A leucine on a short helix stands out at this site on 7,8-dihydroneopterin aldolase, a greasy side chain among glutamates and arginines. The binder was a minibinder of 87 residues. All structures and binding effects described here were computed, and none was measured.

Target sequence: MDRLLLEGMTFFGRHGALPAERELGARFSVDVVLEAELAEAGRSDRLQDTLDYVRAYEVVQEVVEGQPCLLLEAVAERIAGRLLSLQRVRRATVTVRKRPPLEGEFRAFGVEVTRPL

Starting binder: SSNLSPKEKKEKVKEIRKQAIKLKNSPGFDANDEESQKKFLRLLSQIGKLDEELDDILGKIVFKYAEKDPEALVEKALEAIEKKLNQ

That leucine, the target's L24, lay between S45 on the binder's helix 2 and V62 on its helix 3. Below, mutated residues are always the binder's, and the target's are marked as such. The starting design was the first lead.

## Mutant 1: K49->E, D55->Y, V62->A

K49 lay against target F12, near R14, and its backbone hydrogen-bonded to R27. D55 formed salt bridges with target R27 and R99, and V62 touched target A20 and L24. No effect on affinity was predicted. E49 lost steady contact and A62 kept little, while Y55 covered target F12 and L24 through A26, with backbone hydrogen bonds. Gains and losses may have cancelled.

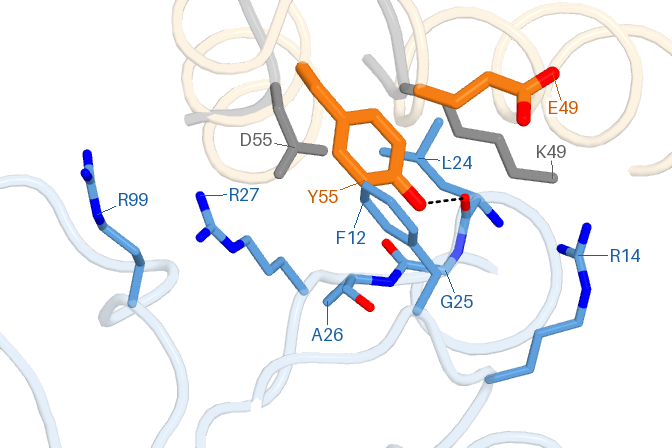
D55->Y and K49->E near target F12, L24 and R27, with old side chains gray, new ones orange and target residues blue. Only one of the repeated predictions is pictured each time, with dashes for its possible hydrogen bonds; the discussion ignores those that don't recur across predictions.

## Mutant 2: K38->Y, L50->W

On helix 2, K38 rested against target E23, and L50 grazed target R27. This variant was predicted to bind far more weakly than the current lead. It could not be placed reliably, so its contacts are unknown; either ring may have been too bulky.

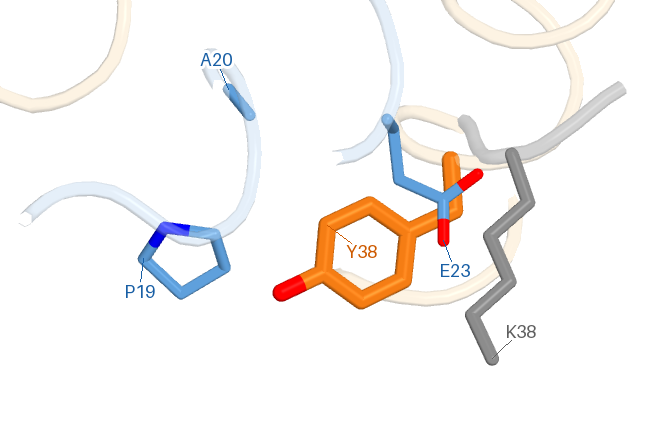
K38->Y beside target P19, A20 and E23.

## Mutant 3: F63->M, A66->L

On helix 3, F63 nestled among target L18, E21, P101 and L102, while A66 brushed target A20. The computed verdict was strongly unfavorable. M63 retained only target E21, L66 added nothing, and contacts with target R99 and A20 slipped elsewhere. A flexible methionine probably could not replace the broad ring, though the mutations were not separated.

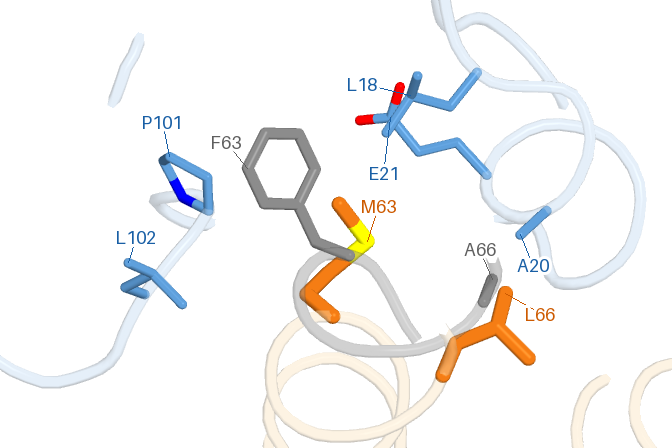
F63->M and A66->L with target L18, A20, P101 and L102.

## Mutant 4: L41->Y, D56->R

L41 covered target A20 and E23, and D56 leaned on target R99. The predicted effect on affinity was severely detrimental. No dependable complex emerged. Tyrosine may have crowded the target helix, or the new arginine may have repelled target R99.

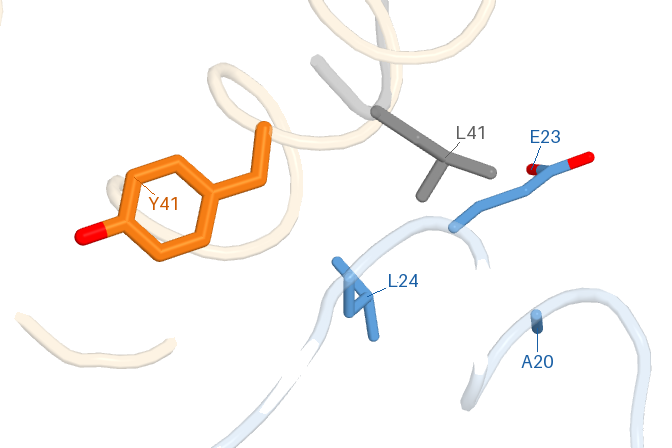
L41->Y beside target A20, E23 and L24.

## Mutant 5: L41->I, E67->D

L41 sat against target A20 and E23, while E67 skimmed target L18 and P19. This mutant was predicted to bind much like the current lead. I41 kept both contacts and added target L24, and D67 stayed peripheral. Preserving size and chemistry apparently disturbed little.

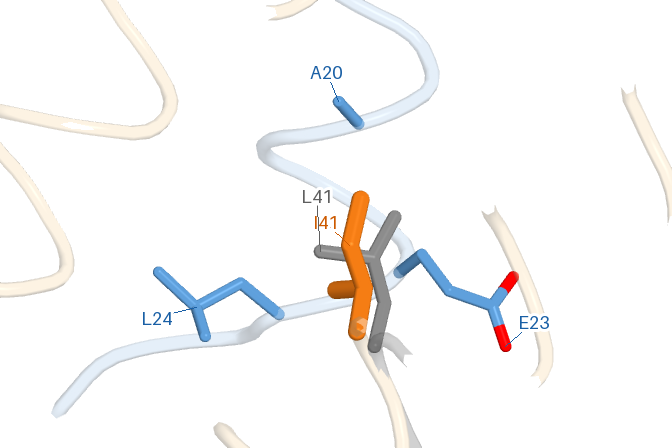
L41->I with target A20, E23 and L24.

## Mutant 6: L41->N, G59->W, K60->W

Besides L41's contacts with target A20 and E23, G59 lightly touched target L24 and R99, and K60 the target's P100 to L102 loop. The computed call was strongly unfavorable. The binder's placement was uncertain. Losing a hydrophobic contact or accommodating two adjacent tryptophans could each explain it.

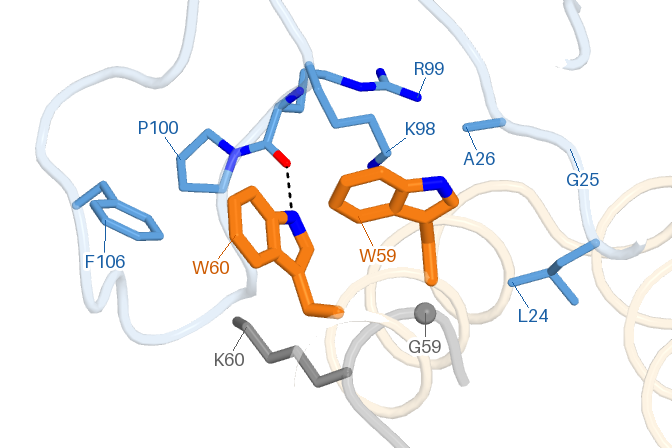
K60->W and G59->W near target L24, K98, R99 and P100.

## Mutant 7: D55->N, G59->D, F63->Y

On helix 3, D55 paired with target R27 and R99, G59 made little contact, and F63 lay among target L18, E21, P101 and L102. The predicted effect on affinity was beneficial, and this mutant became the current lead.

N55 hydrogen-bonded to the backbone of target G25. D59 formed a salt bridge with target K98, despite the like charge of target E21 nearby. Y63 kept the ring's hydrophobic contacts, and binder L58 now met target L24. Any of these could have contributed.

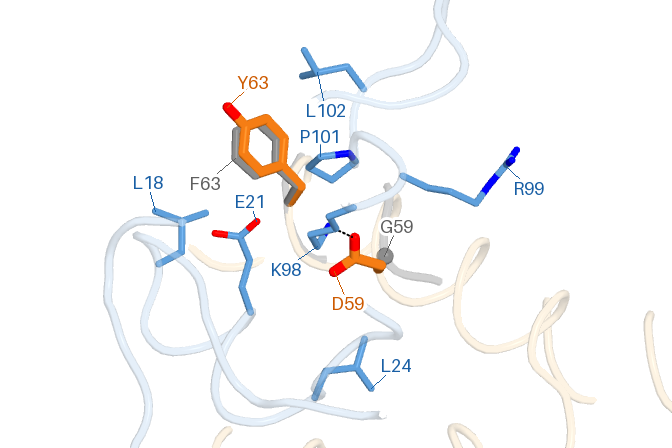
F63->Y and G59->D with target L18, E21, K98, P101 and L102.

## Mutant 8: G48->V, N55->M

G48 just reached target F12, and N55 bonded to the backbone of target G25. In modelled binding, this variant was no different from the current lead. V48 touched target F12 and L24, and M55 spread over target F12, A26 and R27. The added hydrophobic contact may only have repaid the lost hydrogen bond and binder L58's lost contact.

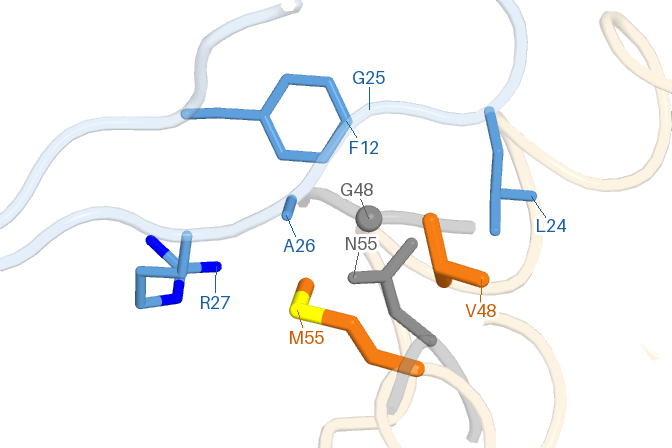
N55->M and G48->V with target F12, L24, G25 and R27.

## Mutant 9: K38->E, E52->R

K38 touched target E23, and E52 formed a salt bridge with target R27. The prediction for these charge reversals was strongly unfavorable. No trustworthy binding mode was found. Each mutation would face a like charge on the target, so repulsion is a plausible cause.

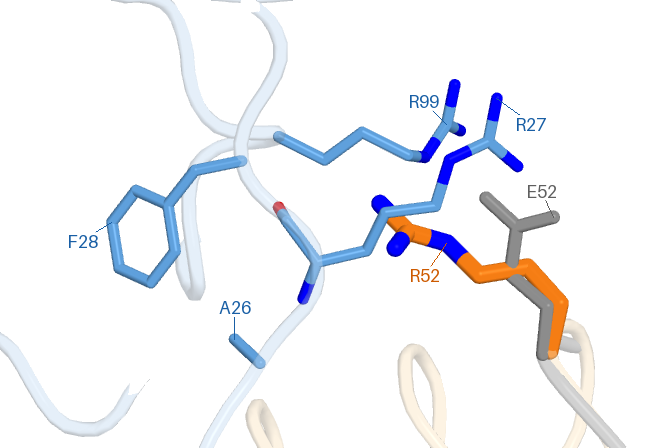
E52->R, laid onto the earlier design's pose, near target R27 and R99.

## Mutant 10: R42->Y, V62->M, Y63->F

R42 bridged to target E23 and lay against target R14. V62 touched target A20, E21 and L24, and Y63 touched target L18, P101 and L102. No change in affinity was expected from the calculation. Y42 made only faint contact, while M62 and F63 kept their predecessors' partners. Neither the salt bridge from R42 nor the hydroxyl of Y63 seemed essential.

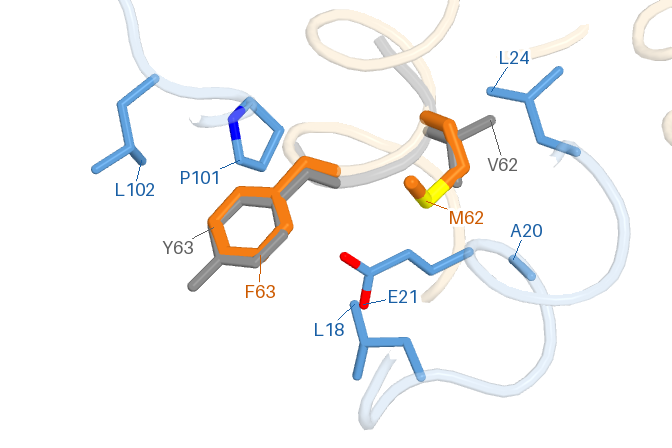
Y63->F and V62->M with target L18, A20, L24, P101 and L102.

## Mutant 11: R42->E, D59->T

R42 paired with target E23, and D59 with target K98, each also near a like charge. This variant was predicted to bind about as well as the current lead. E42 faced the negative charge of target E23, and T59 touched target P101. Both salt bridges were lost, perhaps offset by relief of the old repulsions and by regained hydrogen bonds to target L24 and R27.

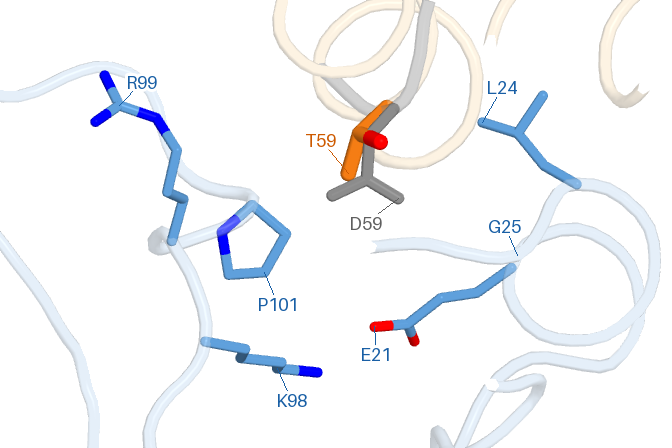
D59->T with target E21, K98 and P101.

## Mutant 12: R42->N, D59->W

The same two salt bridges, R42 to target E23 and D59 to target K98, were involved. The computed call was unfavorable. N42 scarcely reached target E23, while W59 pressed against target E21, L24 through A26, K98 and P101. Since position 42 had tolerated quite different residues, crowding by tryptophan is the likelier cause. More contact need not mean a better fit.

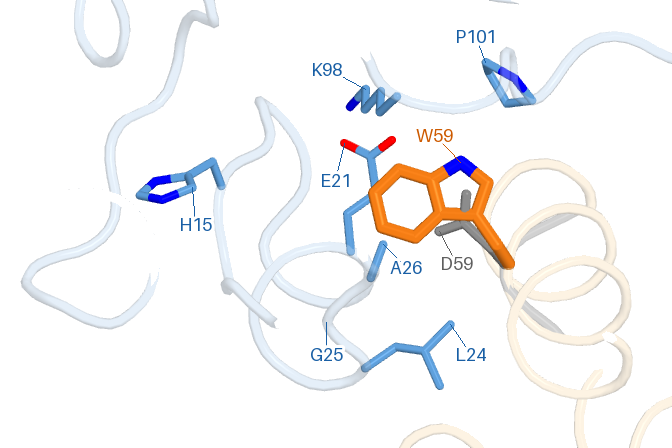
D59->W among target E21, L24, G25, K98 and P101.

## Mutant 13: A66->E, E67->A

At the interface's edge, A66 brushed target A20, and E67 grazed target L18 and P19. The predicted effect on affinity was detrimental. E66 lay against target A20 and hydrogen-bonded to its backbone, while A67 had no lasting contact. These contacts do not readily explain the loss.

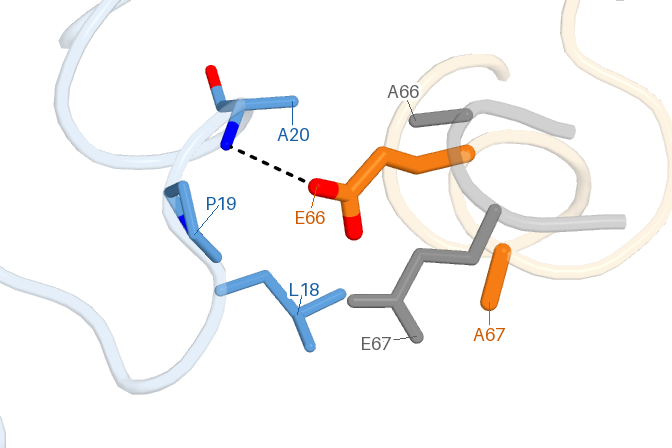
A66->E and E67->A beside target L18, P19 and A20.

## Mutant 14: L41->R, S45->P, N55->Q

L41 covered target A20 and E23. S45 touched target L24 and hydrogen-bonded to target R14, and N55 bonded to target G25. This variant was modelled as a far weaker binder than the current lead. Its position on the target was unresolved. Proline may have distorted helix 2, and arginine may have been a poor substitute for leucine.

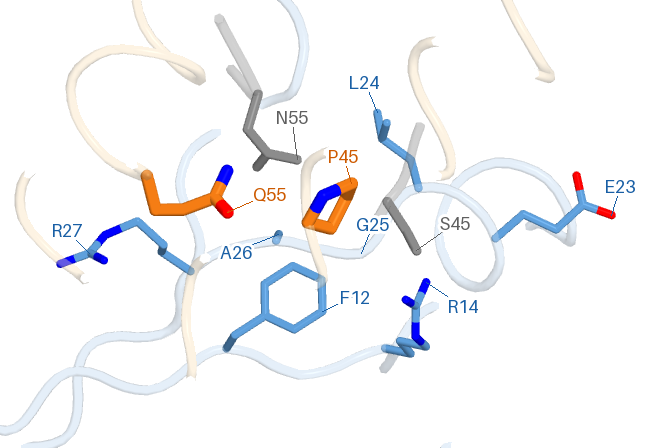
S45->P and N55->Q near target R14, L24 and G25.

## Mutant 15: S45->T, E52->K, D59->K

S45 met target R14 and L24, while E52 and D59 bridged to target R27 and K98. The computed verdict was strongly unfavorable. No convincing complex formed. Two lysines now pointed toward a positive surface and were probably repelled, though a cost from threonine cannot be excluded.

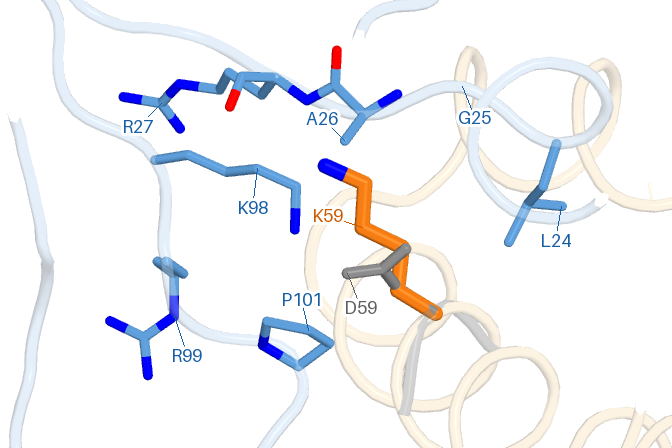
D59->K, laid onto the earlier design's pose, near target R27, K98 and R99.

## Mutant 16: I21->V, L58->F

I21, on helix 1, had no stable contact with the target, and L58, on helix 3, touched target L24. The predicted effect on affinity was beneficial, and this mutant became the current lead.

V21 remained away from the interface, and F58 lay against target L24. Binder S45 and G48 regained hydrogen bonds to target L24 and R27, although E52 lost its bridge to target R27. The ring may have covered the leucine better, but an indirect effect of V21 remains possible.

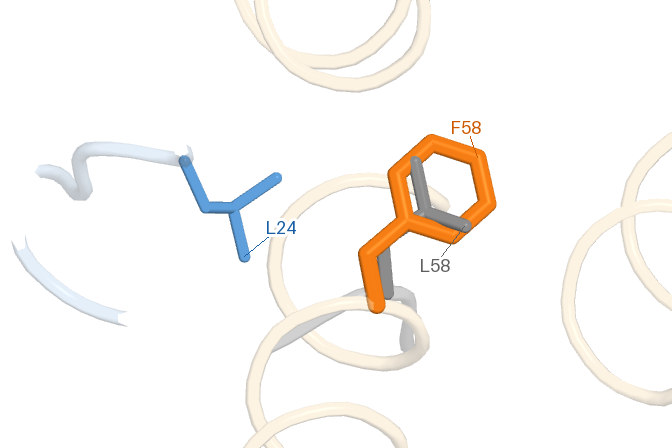
L58->F beside target L24.

## Mutant 17: Q46->E, D59->N

Q46, on helix 2, had no steady partner, and D59 paired with target K98. This variant was predicted to match the current lead in binding. E46 stayed out of contact, while N59 touched target L24 and hydrogen-bonded to the backbone of target G25. A negative charge at 59 again seemed optional.

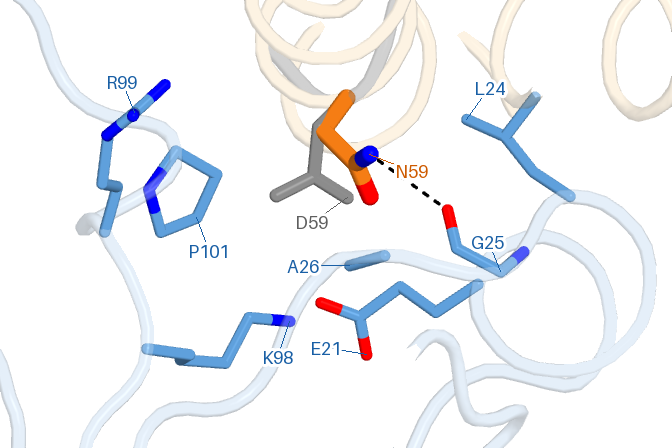
D59->N with target L24, G25 and K98.

## What the target wants

The best design was mutant 16, carrying I21->V, D55->N, L58->F, G59->D and F63->Y. It was predicted to bind far better than the start, with a confidently modelled interface.

Final binder: SSNLSPKEKKEKVKEIRKQAVKLKNSPGFDANDEESQKKFLRLLSQIGKLDEELNDIFDKIVYKYAEKDPEALVEKALEAIEKKLNQ

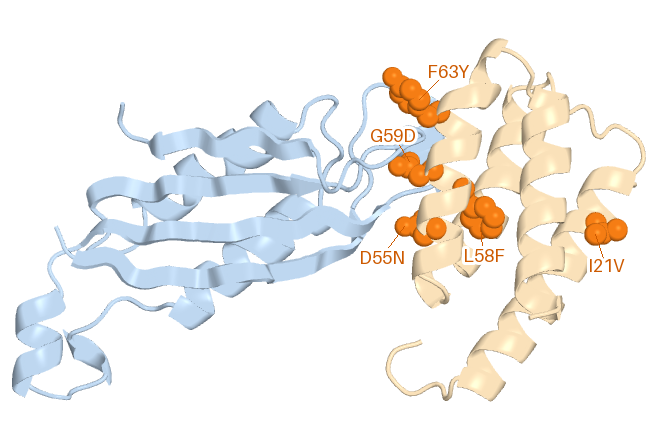
The final complex, with the target pale blue, the binder pale orange and side chains that differ from the start as orange spheres.

The predictions favor hydrophobic cover for target A20 and L24: leucine or isoleucine at binder position 41, phenylalanine at 58, and valine or methionine at 62. They favor phenylalanine or tyrosine at 63, against target L18, P101 and L102. Around these, the best design kept K38 against target E23, S45 bonding to target R14 and L24, and N55 reaching target G25.

Facing target R27, K98 and R99, the predictions favor acidic residues at 52 and 56 and a compact polar one (aspartate, asparagine or threonine) at 59. Position 42 appeared permissive. They disfavor positive charges toward that basic patch, tryptophan at 59, proline at 45, and polar or aromatic residues at 41. Every mutant combined mutations, so these preferences for individual positions remain inferences.